The target was an NAD(P)-binding domain-containing protein from Aspergillaceae, possibly a single domain of the full protein. The site spanned strands, helices and loops, and mixed nonpolar side chains with charged ones.

Target sequence: MRVLLTGGTGKTSVRLARFLQNENIPFLLASRRGLAAAPSGMPAVKFDWLDQSTWKEPFQHRFAGGGTISAIYLMEPLVAEPWKPMNEFIDYARKEHGVGRFVLVAGSSAEPSQPGMGMVWQHFLDTGVDYCVLRPSWFMGKCT

Starting minibinder, 63 residues: DILESPLARRVLAKIILKQLTKGKNRPVIEIPFNPEGVKVKVRIFVGDDLVAKIVVSEEEEEE

A model of the two together, with the target as the first chain:
Amino acid sequence: MRVLLTGGTGKTSVRLARFLQNENIPFLLASRRGLAAAPSGMPAVKFDWLDQSTWKEPFQHRFAGGGTISAIYLMEPLVAEPWKPMNEFIDYARKEHGVGRFVLVAGSSAEPSQPGMGMVWQHFLDTGVDYCVLRPSWFMGKCT
Amino acid sequence: DILESPLARRVLAKIILKQLTKGKNRPVIEIPFNPEGVKVKVRIFVGDDLVAKIVVSEEEEEE
Repeated sequence: MRVLLTGGTGKTSVRLARFLQNENIPFLLASRRGLAAAPSGMPAVKFDWLDQSTWKEPFQHRFAGGGTISAIYLMEPLVAEPWKPMNEFIDYARKEHGVGRFVLVAGSSAEPSQPGMGMVWQHFLDTGVDYCVLRPSWFMGKCT
Repeated sequence: DILESPLARRVLAKIILKQLTKGKNRPVIEIPFNPEGVKVKVRIFVGDDLVAKIVVSEEEEEE
């Protein structure tokens, strides 16, 4: 199993990468700056949600021991209408590279077909791909 | 930022790891916040059905 982590070099992605390292699961961090923005010792590739020419980069990476990306972690990027490039990338990854599993972190109020990550969730439902949607509910800084 | 707590980030990352390596699953996963920070229980649902519980604490993760 080989894992692509989208979400840039944010703290959640880096923490997940450390757990993957500890489990000896090969992975790549995907970020606009690629390896230059990655913590020391973590593999990364240049990836931009708004530049489709970068979408092939994770799949051209040569993992030690071989293999290809089979699962992708997704987090909402800070771009306009983020579900649009995300759904296109999901289709690209599925159809061109055989990616079979996606894990999405969505907002706690996300629901299928609603604007935002609900549109990505609805796309998972429509395509029948293997997925999980996480809705964290521990955001104490949200209006109380 | 919603994920600024180190404990919350660690819990979320462990759940993501488990879901990346787990078989087919389409649950809505509600991750309850424990403000006391001693133990975090995560309940995983498929529809309305509870299908798994994950307990994350600093003392029990060493095993």

All structures were computer models, and all effects on binding were predicted from them rather than measured. Each round edited the incumbent, the best binder so far. The starting design could not be placed reliably on the target.

Round 1 combined Q19E and T21V in the binder's first helix with F33Y in its first strand and, judged against the incumbent, conferred about the same predicted binding. Neither design had a dependable pose, so contacts offered no explanation. The edits were dropped.

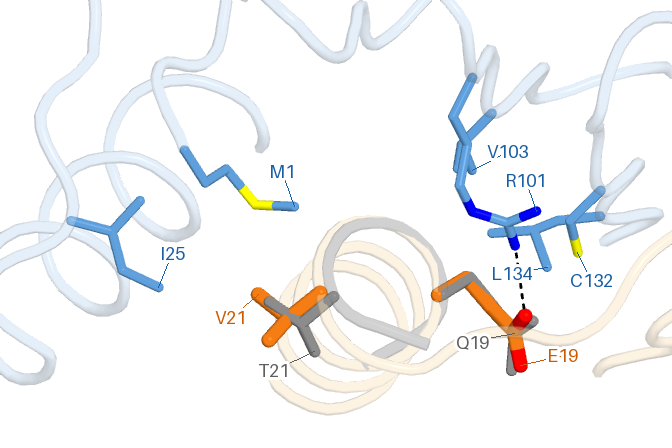
Q19E and T21V are shown with target M1, I25, R101, V103, C132 and L134, with old side chains gray, new ones orange and target residues blue. Throughout, dashed lines are the polar contacts of just the one model drawn; the text follows the consensus of the predictions, so the two can differ.

In round 2, the K14I/Q19D variant was predicted to bind worse and was discarded. Both edits made the helix more negative, but without a reliable placement the loss could not be traced to any contact.

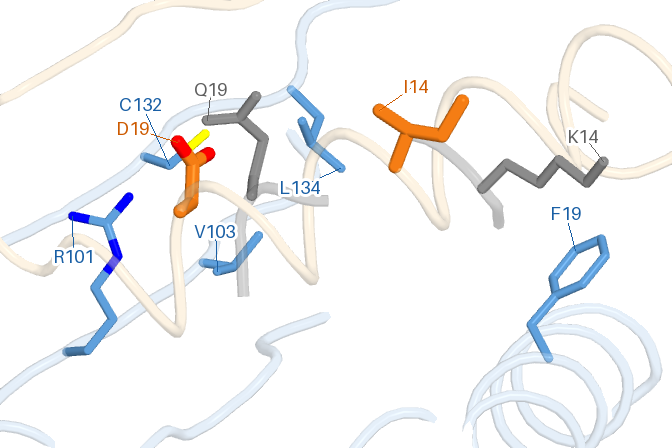
Q19D and K14I are shown with target F19, R101, V103, C132 and L134.

In round 3, R9Q and A13F in the helix, with I29Y in the strand, produced roughly equivalent modelled binding. Removing a charge and adding aromatic rings left the pose unresolved, and the incumbent stood.

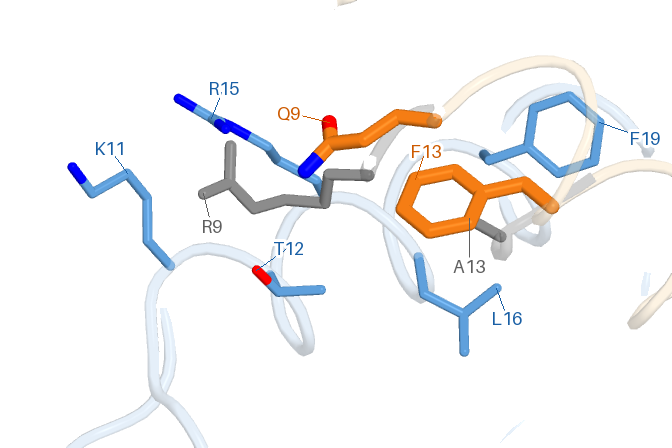
A13F and R9Q are shown with target K11, T12, R15, L16 and F19.

Round 4 introduced A13L in the helix, R26M in the following loop and I31L in the strand, which were predicted to impair binding. The pose remained too uncertain to suggest why, and none was kept.

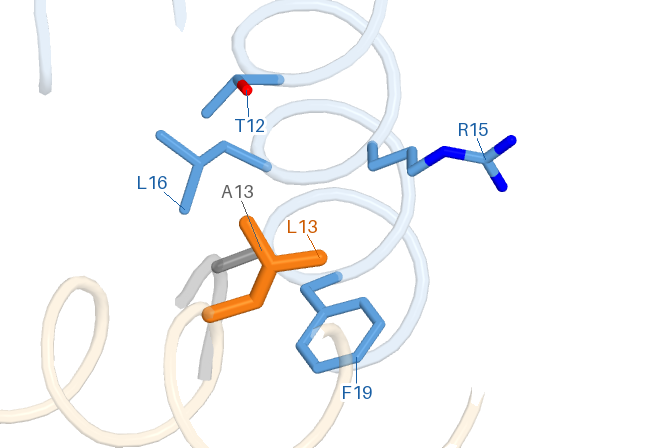
A13L is shown with target T12, R15, L16 and F19.

With Q19E and L20S in the helix and P32E in the strand, in round 5, computed binding went down. The set traded nonpolar side chains for polar ones and added negative charge, but gave no trustworthy contacts to interpret. It was rejected.

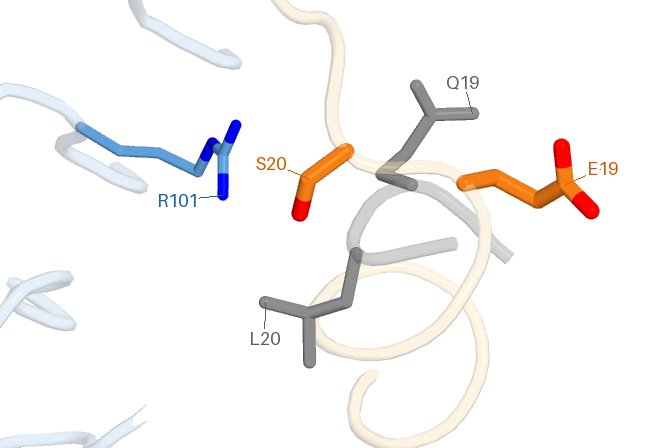
L20S and Q19E are shown with target R101, with the old binder laid onto the new pose.

In round 6, T21Q and I31V conferred essentially no change in predicted binding and were not retained. This variant did have a defined pose. Helix residue Q21 rested against target M1, while strand residue V31 touched target P136 and formed backbone hydrogen bonds with target R135 and S137, the pattern of paired strands.

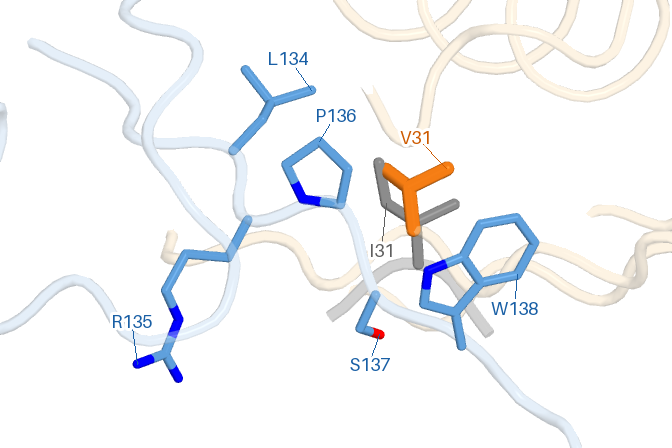
I31V is shown with target L134, R135, P136, S137 and W138.

In round 7, the N25E/I29V variant was expected to bind better and became the incumbent. The binder could now be placed, yet neither E25 in the loop nor V29 in the strand touched the target consistently, so their contacts did not explain the gain.

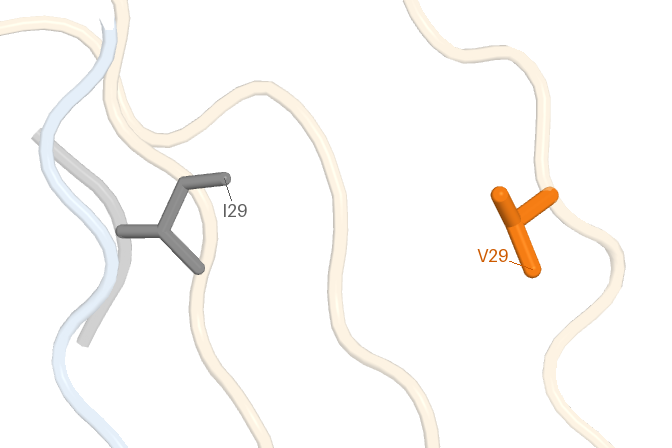
I29V is shown with the old binder laid onto the new pose and no target residue near enough to draw.

In round 8, L3F, I16A and P27A produced tighter modelled binding and were carried forward. The pose shifted. In the binder's N-terminal loop, L3 had touched target W138, whereas F3 lay against target T12 and M75. In the helix, A16 retained the isoleucine's contacts with target L16 and Y73 but gave up target V105 and L134, the latter now met by binder L12.

In the strand, P27 had made no lasting contact, while A27 hydrogen-bonded backbone to backbone with target Y131 and V133. Alanine supplies the amide hydrogen that proline lacks, which plausibly allowed this pairing, although pairing between binder K39 and target F139 was lost. No edit could be credited alone.

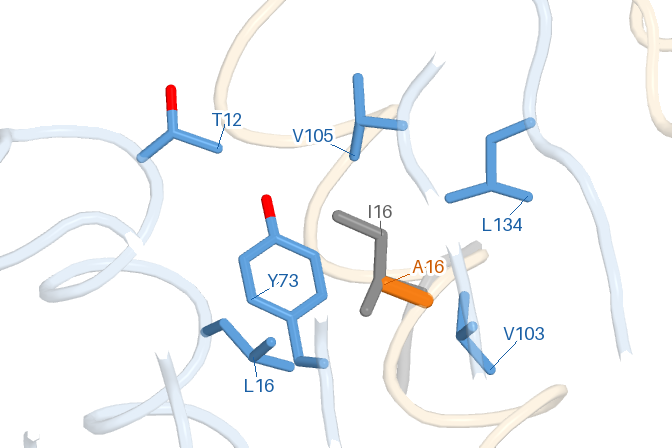
I16A is shown with target T12, L16, Y73, V103, V105 and L134.

With the helix edits R9Q and Q19E, in round 9, predicted binding went up, and both were kept. Binder R9 had held a positive charge near target K11, and Q9 preserved the contact without that repulsion. Binder E19 turned a hydrogen bond with target R101 into a salt bridge while still touching target V103 and C132. Better charge matching was the likely cause, though each edit had appeared without benefit in earlier combinations that lacked a settled pose.

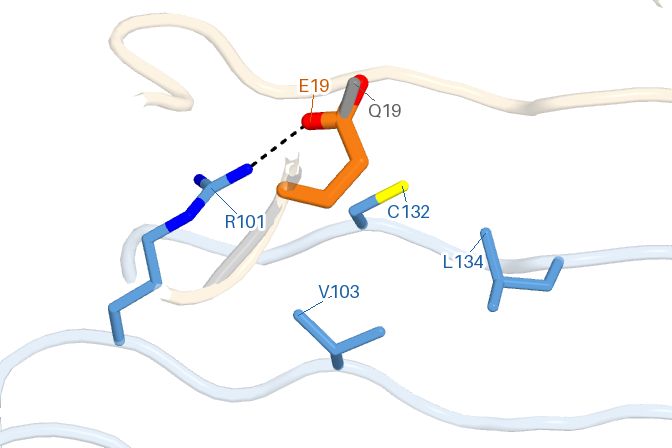
Q19E is shown with target R101, V103, C132 and L134.

In round 10, L12H and P32I were predicted to impair binding and were dropped. In the helix, H12 kept the leucine's contacts with target V105 and L134, lost target T12 and hydrogen-bonded to target Y73. In the strand, P32 had rested on target F139, which I32 only grazed. The new bond may not have offset the lost packing.

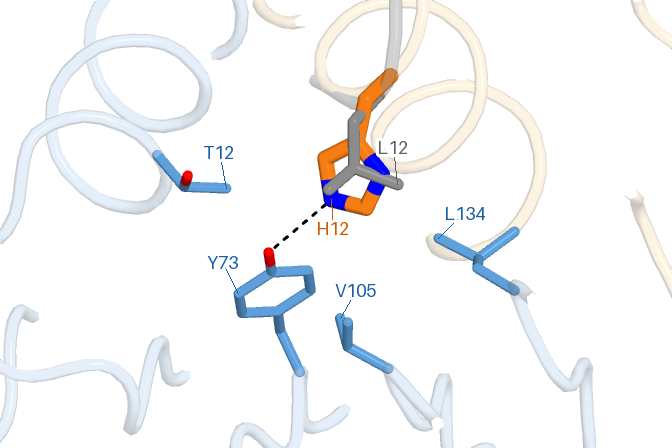
L12H is shown with target T12, Y73, V105 and L134.

Judged against the same incumbent, F3L and L12H in round 11 conferred greatly diminished predicted binding. Binder F3, which by now lay on target V105, gave way to a leucine on target P136, and binder I2 and P35 both left target W138. Binder H12 kept the leucine's packing and again bonded to target Y73, so the disturbed loop contacts were a possible cause. The pair was discarded.

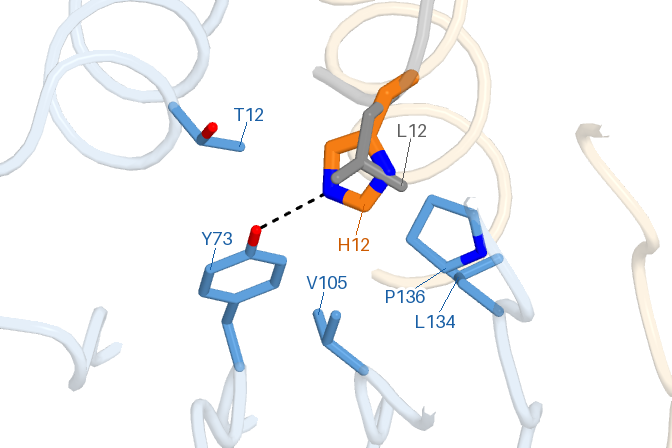
L12H is shown with target T12, Y73, V105, L134 and P136.

In round 12, the Q9R/L12H variant was expected to bind worse and was set aside. Binder H12 bonded to target Y73 as before, but R9 returned a positive charge to the vicinity of target K11. That repulsion, with packing lost at target F19, W138 and F139, may have outweighed new hydrogen bonds from binder D1 to target T12.

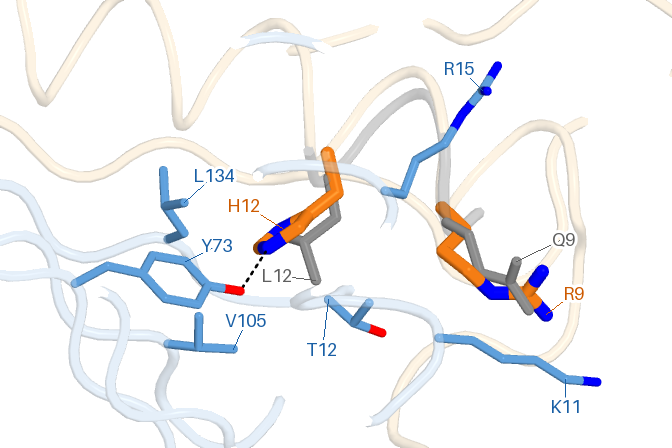
L12H and Q9R are shown with target K11, T12, R15, Y73, V105 and L134.

In round 13, F3V, Q9E and G23S produced looser modelled binding and were not kept. Binder position 3 moved from target V105 to W138, and E9 exchanged contact with target K11 for hydrogen bonds to target T12 and W138. Loop position 23 stayed marginal to the interface. Losing the aromatic ring, or the packing of binder I2, L20 and T21 on target W138, I72 and I25 respectively, could have been responsible.

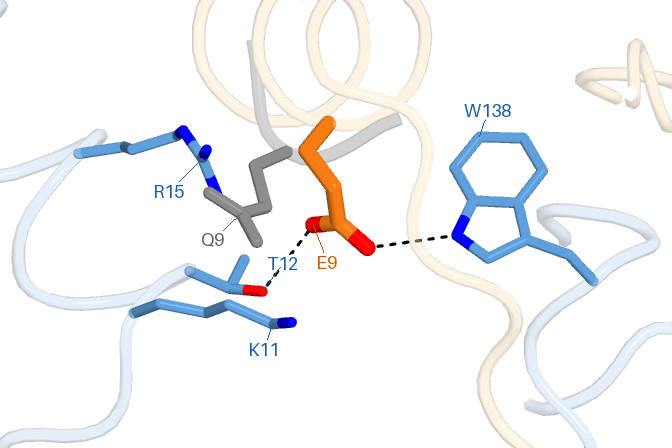
Q9E is shown with target K11, T12, R15 and W138.

In round 14, I2S, R26Y and E30R were predicted to impair binding severely and were rejected. The binder no longer had a reliable pose. In the incumbent, I2 had covered target P136 and W138, R26 had hydrogen-bonded to the backbone of target G128 and V129, and E30 had formed a salt bridge with target R135. Removing a nonpolar contact, replacing the arginine's hydrogen-bond donors and reversing a paired charge could each have contributed.

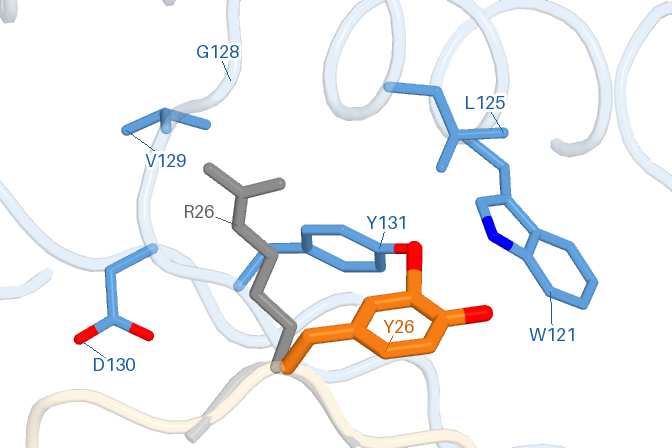
R26Y is shown with target W121, L125, G128, V129, D130 and Y131.

With L17Y and P35V, in round 15, computed binding fell sharply, and the incumbent stood. In the helix, Y17 kept the leucine's contacts with target F19 and L20 and also reached target E23. After the strand, P35 had lain against target W138, whereas V35 only brushed target G141, and binder N34 left target F139. The rigid proline may have held this segment in place, although a cost from the bulkier tyrosine was not excluded.

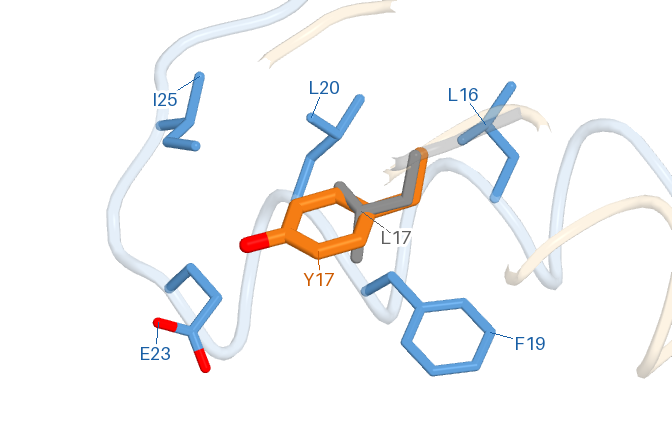
L17Y is shown with target L16, F19, L20, E23 and I25.

In round 16, Q9R and F33Y conferred much weaker predicted binding and were dropped. Binder R9 again sat near the like charge of target K11. In the strand, Y33 kept the phenylalanine's contact with target W138 and backbone bond to target S137, but lost both packing on target P136 and backbone pairing with target F139. The added hydroxyl may have fitted poorly in this pose.

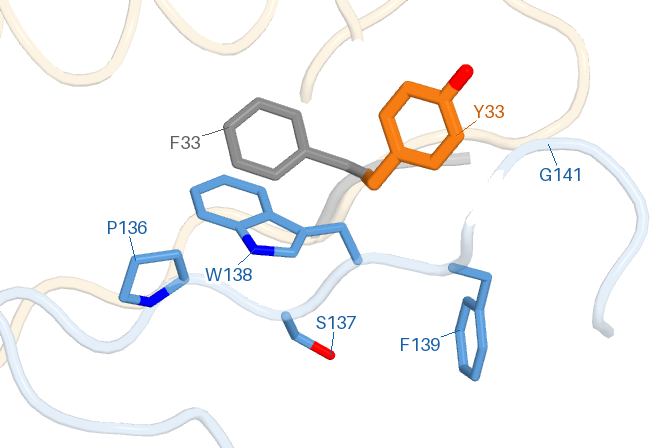
F33Y is shown with target P136, S137, W138, F139 and G141.

In round 17, the L12H/E30D/P32I variant was predicted to bind better and became the incumbent. Binder H12 gained its hydrogen bond to target Y73, I32 lost the proline's packing on target F139, and D30 preserved the salt bridge with target R135. The variant differed from that of round 10 only by E30D, so this edit turned a loss into a gain in that background. The shorter acid may have held the bridge with better geometry or less flexibility, but the contacts did not establish this.

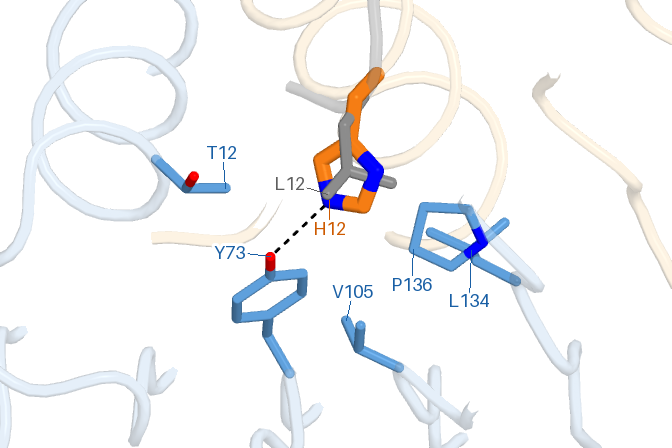
L12H is shown with target T12, Y73, V105, L134 and P136.

In round 18, F3L, L17K and N34D produced far looser modelled binding and were discarded. Binder L3 touched target P136, as F3 now did, and strand residue D34 gained only glancing contacts. Binder K17 gave up the leucine's packing on target L20 for contact with target I25 and a salt bridge with target E23. The bridge apparently did not compensate for lost nonpolar contacts, which included binder I2 on target M75.

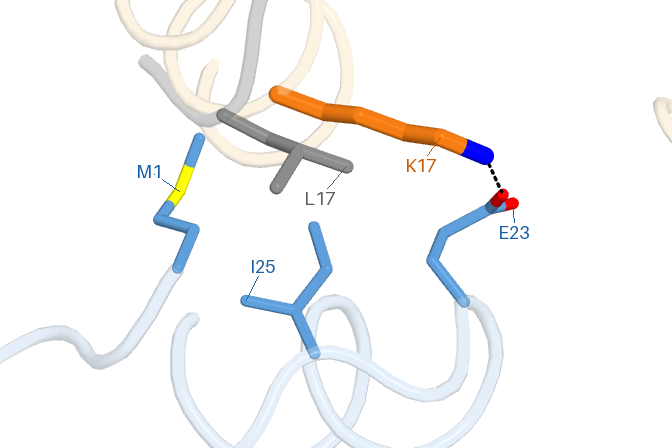
L17K is shown with target M1, E23 and I25, with the old binder laid onto the new pose.

In round 19, F3L and Q9R were predicted to impair binding and were not adopted. Binder L3 only skimmed target P136, where F3 had been seated. Binder R9 lost the glutamine's hydrogen bond to target R15 and lay against target K11, T12 and R15, probably a poor setting for another positive charge.

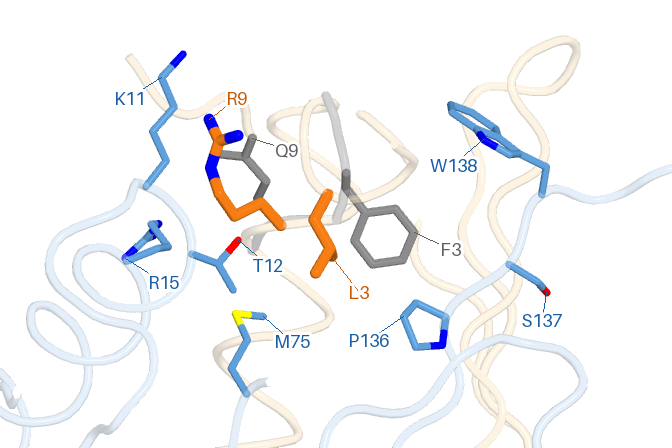
Q9R and F3L are shown with target K11, T12, R15, M75, P136, S137 and W138.

The best design was that of round 17, carrying L3F, R9Q, L12H, I16A, Q19E, N25E, P27A, I29V, E30D and P32I. Its interface was modelled with confidence, and its predicted binding was far better than at the start.

Final sequence: DIFESPLAQRVHAKIALKELTKGKERAVVDIIFNPEGVKVKVRIFVGDDLVAKIVVSEEEEEE

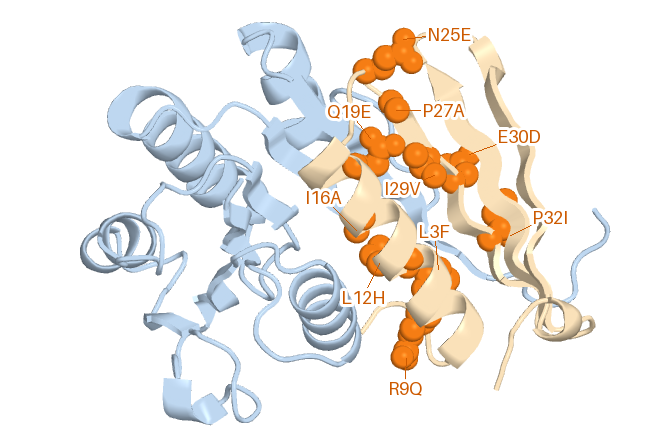
The final complex is shown with the target pale blue, the binder pale orange and side chains that differ from the start as orange spheres.

Overall, the predictions favored a binder that paired a strand with the target's and laid a helix across the adjacent nonpolar surface. Binder A27, V29 and I31 bonded to the target backbone from Y131 to S137, which argued against proline at position 27. On the helix, small A13 and A16 and aliphatic L17 and L20 covered the surface around target L16, F19, L20 and Y73. Binder I2, F3, F33 and P35 supplied further nonpolar packing, chiefly around target P136, W138 and F139.

Among polar groups, the models favored a neutral glutamine at binder position 9 near target K11 and R15, glutamate at 19 facing target R101, arginine at 26 reaching the target backbone, and aspartate at 30 facing target R135. Histidine at 12 featured in an improvement only alongside D30. Although most evidence came from combined edits, the predictions argued against a positive charge at 9 or 30, a smaller side chain at 3, tyrosine or lysine at 17, serine at 2 or 20, tyrosine at 26 or 33, and loss of the proline at 35.